# Mutating a minibinder against a PspA-associated domain-containing protein

The target is a PspA-associated domain-containing protein from Actinomycetes.

Target sequence: MIVRILGEGQWRIDDAVRAELNSLDDEVEAAVRADDSERLGVALSRLHDRVRAIGAELPLDELADSDLILPETDASLAEVRALLSESGEGLIPD

Starting binder: NPPSKHYSLKETVELIEELLKEVGGELAEKIINLRKELSENYTSKGMLKAINLVDHLFLKYGIDVSFLQQKKAIDKIVEKIRNQ

Co-folded model of the target and the binder:
Amino acid sequence: MIVRILGEGQWRIDDAVRAELNSLDDEVEAAVRADDSERLGVALSRLHDRVRAIGAELPLDELADSDLILPETDASLAEVRALLSESGEGLIPD
Amino acid sequence: NPPSKHYSLKETVELIEELLKEVGGELAEKIINLRKELSENYTSKGMLKAINLVDHLFLKYGIDVSFLQQKKAIDKIVEKIRNQ
């Protein structure tokens, strides 16, 4: 899975470690359900940090497609709620 | 200097044409494939690829061409590639 963080680049996430993102994805959903924008920002920031930590960064000379683009850490509750409603699942695809 | 975040449709097409002269066929192939994806999967996969390409061009070349996310801009650029 290739994940893009806007303004930063792309990371390759192996299927074996994709499950490590599930608890952070659940926290994003919980923040939206609680209508808590500060909690949402923290959850998104932690998700971004974890992708950078467990992922292998792609070089900029590699013009690769992304499977996922993470919401920015300052995304609104409305924006993230719309994304979750469209997928019917969390931000991280199975 | 990085460009402003908001280019017009005409400015976006002109910037991409200029970039294609410099970097050539790999970018052209990506744009043609993007048009195909937007025609088949315009709401999800195609849009994700458009956003990804815009961010890539910004990071690599300092060009903010967010109008490229619109199918209309992609269509104009593909027509110009094929007429060249």
């Amino acid at each position: 899975m290739i994940v893009r963080i806007l303004g930063e680049g792309q990371w390759r996430i192996d299927d074996a470690v994709r499950a490590e993102l599930n608890s952070l994805d659940d926290e994003v959903e919980a923040a939206v359900r609680a209508d808590d924008s500060e909690r949402l920002g923290v959850a998104l920031s932690r998700l971004h940090d974890r992708v950078r930590a467990i992922g292998a960064e792609l070089p900029l000379d590699e013009l690769a497609d992304s499977d996922l683009i993470l919401p920015e850490t300052d995304a609104s509750l409305a924006e993230v709620r719309a994304l979750l409603s469209e997928s019917g699942e969390g931000l991280i695809p199975d | 200097n990085p460009p402003s975040k908001h280019y017009s449709l005409k400015e976006t097409v002109e910037l991409i044409e200029e970039l294609l002269k410099e970097v050539g066929g790999e970018l052209a192939e990506k744009i043609i494939n993007l048009r195909k994806e937007l025609s088949e999967n315009y709401t999800s996969k195609g849009m994700l690829k458009a956003i990804n390409l815009v961010d890539h061009l910004f990071l690599k070349y300092g060009i903010d061409v967010s109008f490229l996310q619109q199918k209309k801009a992609i269509d104009k650029i593909v027509e110009k590639i094929r007429n060249q």

All structures and binding outcomes here are computed rather than measured.

## E26Q and N52D

Binder Glu26, in helix 2, has no steady target contact. Asn52, in helix 3, hydrogen-bonds to the target's Arg4, Gln10, Ser66 and Ala64 backbone. Do E26Q and N52D compromise predicted binding relative to the starting baseline?

Prediction: Yes, and both are dropped. The mutant has no reliably modelled binding position. Aspartate cannot donate hydrogen bonds as asparagine does, a plausible cause, though the two mutations are not separated.

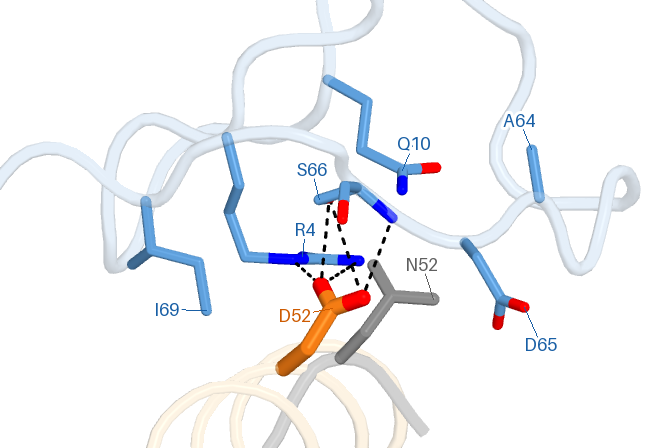
N52D near target Arg4, Gln10 and Ser66, with the old side chain gray, the new one orange and target residues blue. In every panel, a dashed line is a polar contact in that particular model; the text follows the consensus of the predictions, so the two can differ.

## L68F

Binder Leu68, in helix 4, has no consistent partner on the target. What impact does L68F have on predicted binding strength?

Prediction: It increases greatly, and this mutant becomes the baseline. Phe68 packs against target Glu79, so the larger ring probably reaches a surface that leucine cannot.

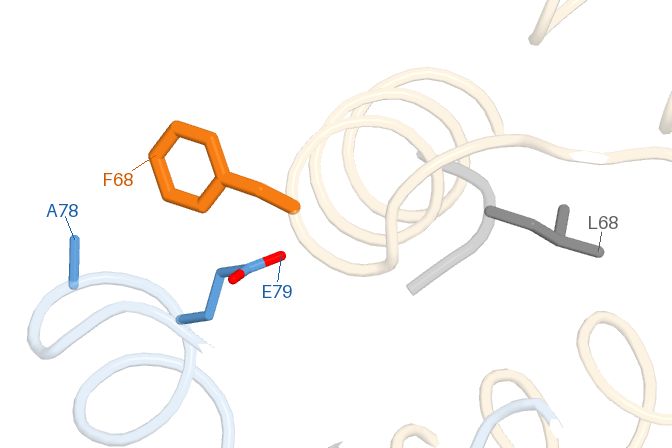
L68F near target Ala78 and Glu79, with the old binder overlaid on the new pose.

## I51L and L59Y

In binder helix 3, Ile51 rests on target Ile69, and Leu59 on Gly7, Glu8 and Leu60. Is the effect of I51L with L59Y on predicted affinity positive, negative or null?

Prediction: Strongly negative, so neither is kept. Leu51 only grazes target Ile69, and Tyr59 loses Glu8. Either change of shape could spoil the fit, despite new contacts elsewhere.

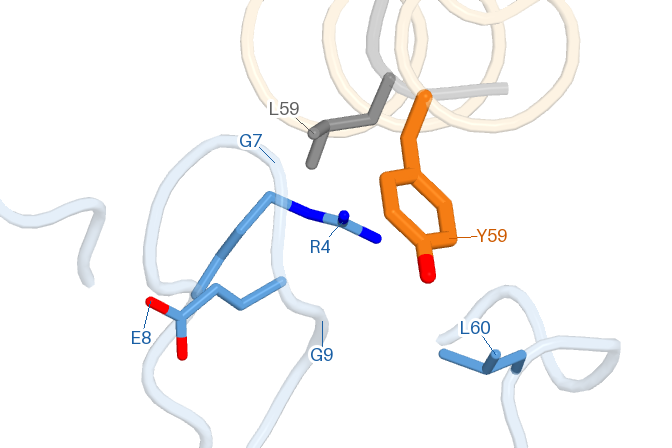
L59Y near target Gly7, Glu8 and Leu60.

## F67M

Binder Phe67, in helix 4, lies against target Leu6 and Leu83. What does F67M do to the modelled interaction?

Prediction: It loosens it greatly, and Phe67 stays. Met67 finds no steady contact, the binder shifts, and its Phe68 leaves target Glu79. A flexible chain apparently cannot replace the rigid ring as an anchor.

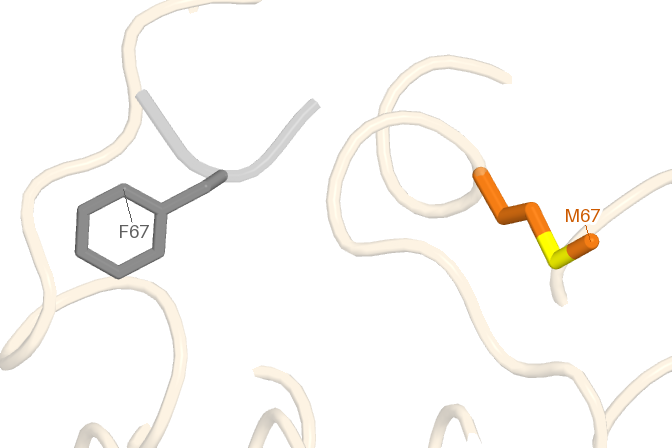
F67M, with the old binder overlaid on the new pose and no target residue close enough to draw.

## D55E

Binder Asp55, in helix 3, forms a salt bridge with target Arg4, packs on Arg4 and Leu6, and hydrogen-bonds to the Gly7 backbone. If we make D55E, do we lose predicted affinity?

Prediction: Yes, it falls sharply, and Asp55 stays. No dependable complex emerges. The charge is unchanged, so the extra carbon probably misplaces the carboxylate.

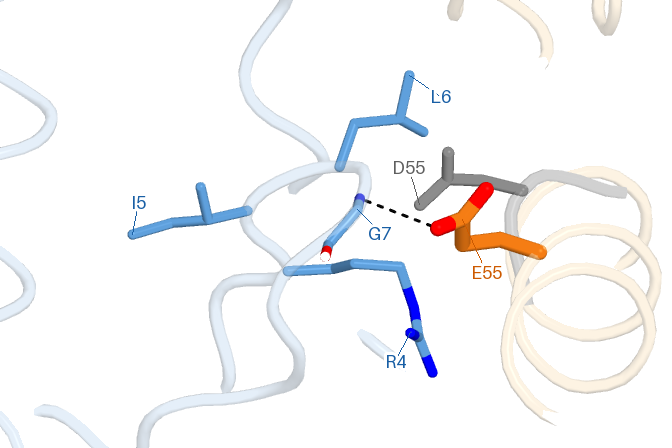
D55E beside target Arg4, Leu6 and Gly7.

## D64Y and Q70M

Neither binder Asp64, in the loop before helix 4, nor Gln70, within that helix, steadily touches the target. Do D64Y and Q70M compromise predicted binding?

Prediction: No, they improve it, and both join the baseline. Tyr64 packs on target Leu6, while Met70 stays out of contact. Binder Ile51 also reaches Leu6 as Phe67 leaves it, binder Ser66 hydrogen-bonds to target Glu72, and Phe68 gains target Val80. A ring covering leucine is a plausible benefit, but neither mutation is tested alone.

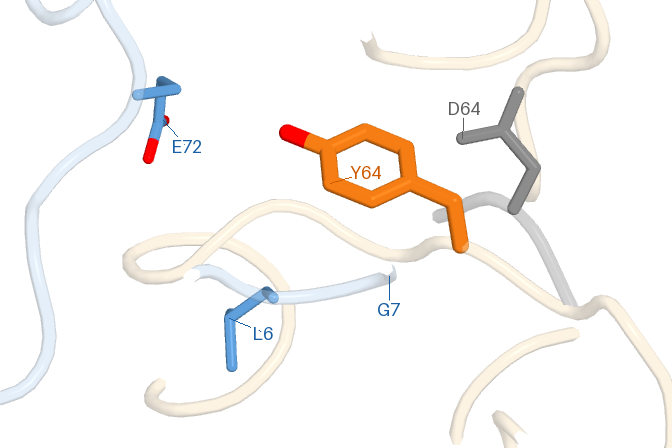
D64Y near target Leu6, Gly7 and Glu72, with the old binder overlaid on the new pose.

## F68I

Binder Phe68 now touches target Pro71, Ala75, Glu79, Val80 and Leu83, with a backbone hydrogen bond to Glu72. How does F68I affect predicted binding strength?

Prediction: It decreases greatly, and Phe68 stays. Ile68 retains only Glu79, and binder Ser66 loses its bond to target Glu72. Isoleucine is hydrophobic too, but seems too small to fill this largely nonpolar pocket.

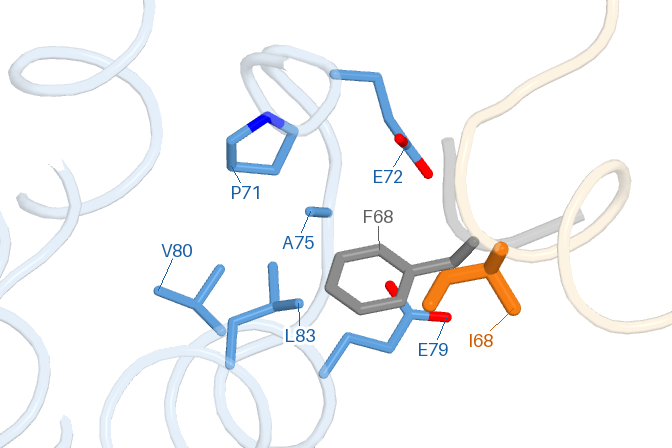
F68I among target Pro71, Ala75, Glu79, Val80 and Leu83.

## L19K

Binder Leu19, in helix 1, makes no lasting contact with the target. Is the effect of L19K on predicted affinity positive, negative or null?

Prediction: Positive, and Lys19 enters the baseline. It makes no steady contact either, so the contacts do not explain the gain.

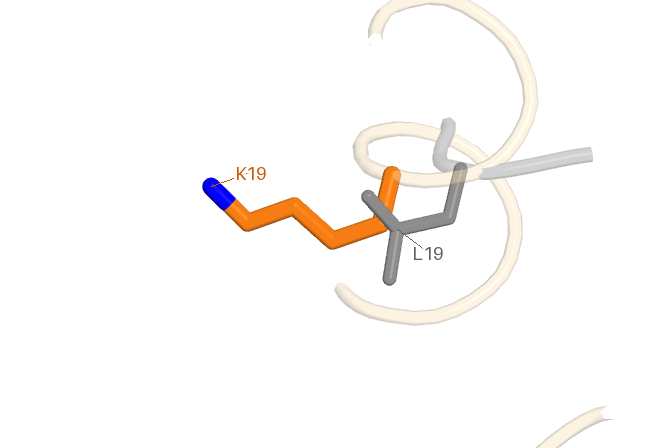
L19K, with no target residue close enough to draw.

## L48Y

Binder Leu48, in helix 3, sits against target Ile69. What does L48Y do to the modelled interaction?

Prediction: It loosens it, so Leu48 stays. Tyr48 keeps Ile69 and adds target Leu68, which leaves the decline unexplained by contacts. An extra contact need not mean a better fit.

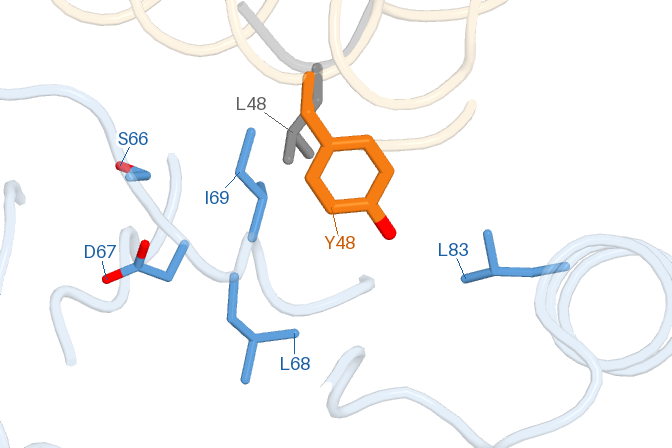
L48Y near target Leu68 and Ile69.

## D55Q

Binder Asp55 still pairs with target Arg4, touches Leu6 and bonds to the Gly7 backbone. If we make D55Q, do we lose predicted affinity?

Prediction: Yes, a great deal, and the mutant is discarded. Gln55 packs on Arg4 and Leu6 but forms neither the salt bridge nor the hydrogen bond. Being both longer and neutral, it probably misses on geometry as well as charge.

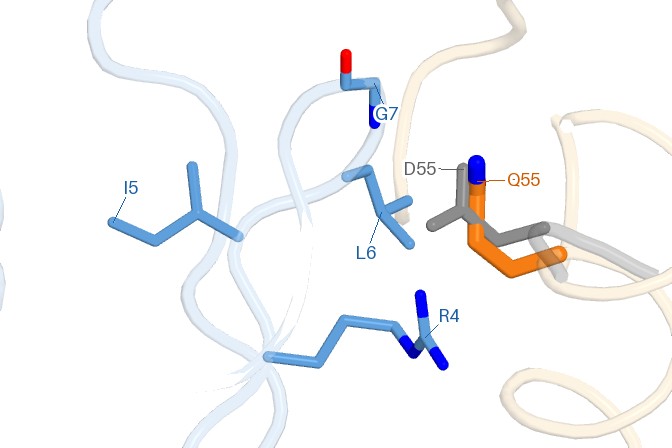
D55Q beside target Arg4, Leu6 and Gly7.

## D55N

Asparagine is close in size to binder Asp55, the partner of target Arg4, Leu6 and Gly7, but is uncharged. Does D55N compromise predicted binding?

Prediction: Yes, severely, and Asp55 remains. Asn55 keeps only Leu6, and binder Asn52 loses its bond to target Gln10. Together with D55E, this suggests that the site needs both the negative charge and the short reach.

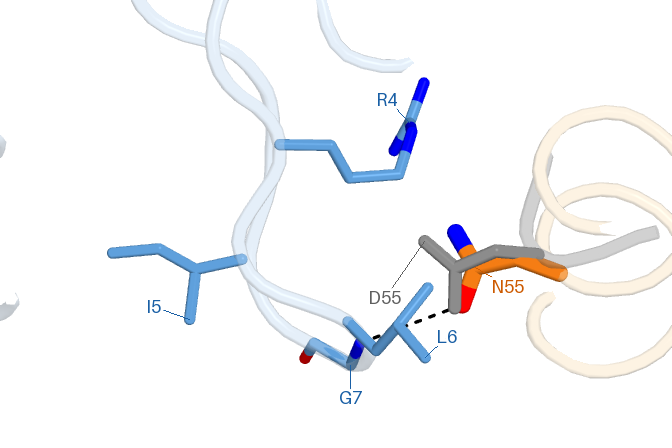
D55N beside target Arg4, Leu6 and Gly7.

## H56L

Binder His56, in helix 3, leans on Asp61 and Leu63 in a target loop. What impact does H56L have on predicted binding strength?

Prediction: It decreases greatly, and His56 stays. Leu56 holds Leu63 but loses Asp61, and binder Leu53 slips off Leu63. A new salt bridge from binder Lys49 to target Asp65 does not compensate. Histidine's flat, polar ring may better suit this mix of acidic and oily neighbours.

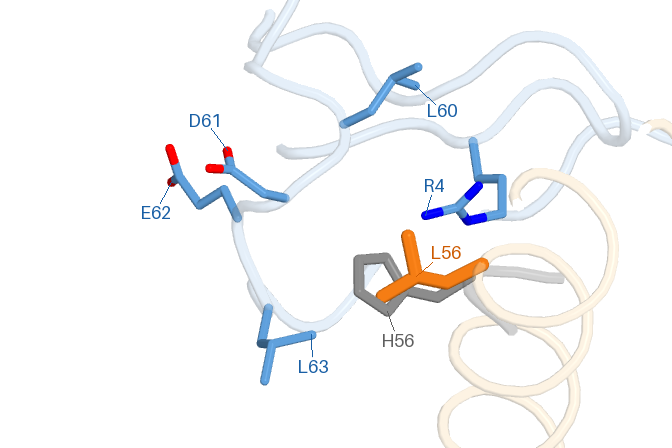
H56L near target Asp61 and Leu63.

## D55V and L59S

Binder Asp55 engages target Arg4, Leu6 and Gly7, while Leu59, one turn along, covers Gly7 and Glu8. Is the effect of D55V with L59S on predicted affinity positive, negative or null?

Prediction: Strongly negative, and both are dropped. The binder cannot be placed with confidence. Valine cannot form a salt bridge and serine offers little packing surface, but their shares of the loss are unknown.

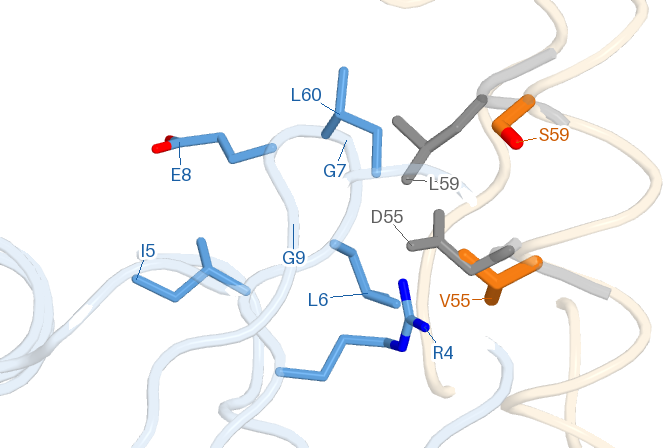
D55V and L59S near target Arg4, Leu6, Gly7 and Glu8.

## F68L

Binder Phe68 contacts target Pro71, Glu72, Ala75, Glu79, Val80 and Leu83. What does F68L, restoring the original residue, do to the modelled interaction?

Prediction: It loosens it greatly, so Phe68 remains. Leu68 touches only Glu79, and binder Ser66 separates from target Glu72. As with isoleucine, a smaller aliphatic chain seems unable to span the pocket.

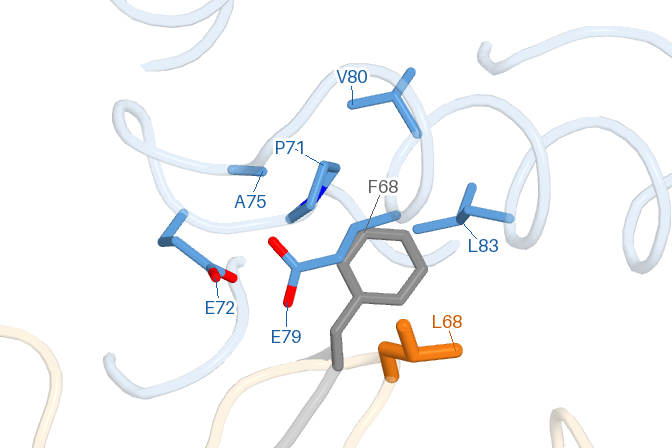
F68L among target Pro71, Glu72, Ala75, Glu79, Val80 and Leu83.

## N52T and F68V

Binder Asn52 bonds to target Arg4, Gln10, Ser66 and the Ala64 backbone, and Phe68 occupies the pocket around target Val80. If we make N52T and F68V, do we lose predicted affinity?

Prediction: Yes, it falls steeply, and neither is kept. Thr52 hydrogen-bonds only to target Ser66, and Val68 touches only Glu79. Both smaller side chains give up contacts, so either could be responsible.

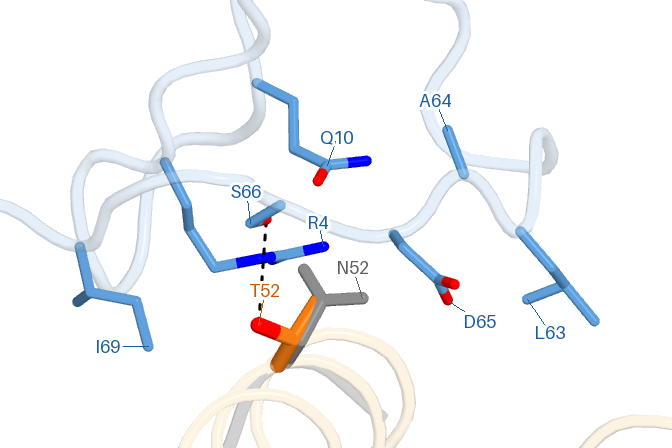
N52T near target Arg4, Gln10, Ala64 and Ser66.

## I51F and N52K

Binder Ile51 packs on target Leu6 and Ile69, beside Asn52 and its bonds to target Arg4, Gln10, Ala64 and Ser66. Do I51F and N52K compromise predicted binding?

Prediction: Yes, severely, and the baseline stands. Phe51 keeps both partners, but Lys52 hydrogen-bonds only to the target's Ser66 backbone and brings positive charge near Arg4. Binder Leu48 loses target Ile69, and Tyr64 loses Leu6. Broken bonds, added bulk or both may be to blame.

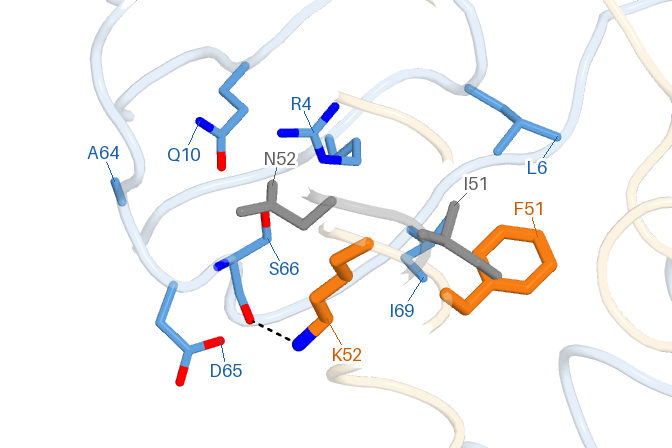
N52K and I51F near target Arg4, Leu6, Ser66 and Ile69.

## D55E and L59E

Binder Asp55 holds the salt bridge to target Arg4, and Leu59 rests on Gly7 and Glu8. How do D55E and L59E together affect predicted binding strength?

Prediction: It decreases greatly, and both are dropped. Glu55 keeps the Gly7 backbone bond, but the salt bridge passes to Glu59, which gives up leucine's packing. Binder Asn52 also loses target Gln10. Pairing with Arg4 from another position apparently cannot replace the original arrangement.

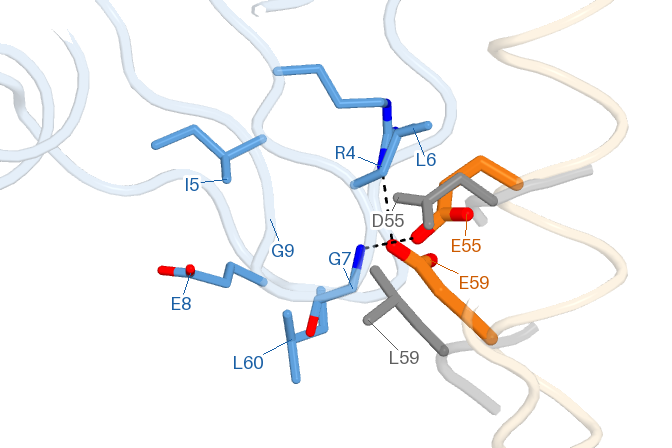
D55E and L59E near target Arg4, Gly7 and Glu8.

## The resulting design

The best design carries L19K, D64Y, L68F and Q70M. Its interface is confidently modelled, and it is predicted to bind far better than the starting binder.

Final sequence: NPPSKHYSLKETVELIEEKLKEVGGELAEKIINLRKELSENYTSKGMLKAINLVDHLFLKYGIYVSFFQMKKAIDKIVEKIRNQ

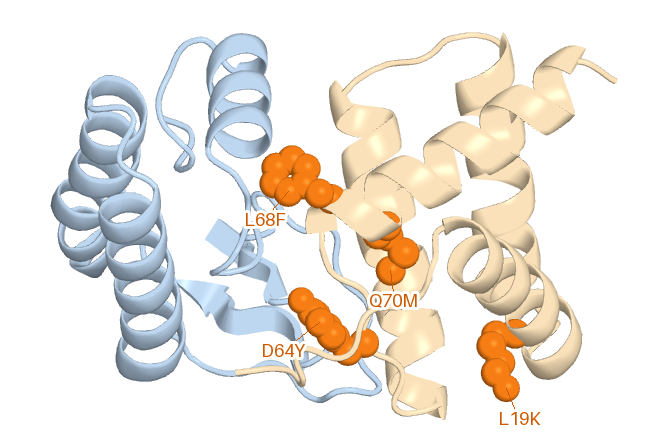
The final complex, with the target pale blue, the binder pale orange and side chains that differ from the start as orange spheres.

## What does this target want from a binder?

Around target Arg4, the predictions favor precisely placed polar groups on binder helix 3. Asp55 supplies a short, negative side chain for Arg4 and the Gly7 backbone. Asn52 links target Arg4, Gln10, Ala64 and Ser66, though it is only ever replaced alongside another mutation. Binder Leu48, Ile51, Leu53 and Leu59 surround these with aliphatic packing, and His56 meets target Asp61 and Leu63.

On binder helix 4, they favor aromatic rings: Phe67 against target Ile69, Pro71 and Leu83, and Phe68 in the pocket lined by Pro71, Ala75, Glu79, Val80 and Leu83. Both make backbone hydrogen bonds with target Glu72, which binder Ser66 also engages, while binder Lys72 pairs with target Glu79. Binder Tyr64, which arrives together with Met70, covers target Leu6 and Gly7, and Lys19 helps for no evident reason.

The predictions argue against lengthening or neutralizing binder Asp55, replacing Phe67 with methionine or Phe68 with smaller aliphatic residues, and putting leucine at 56 or tyrosine at 48.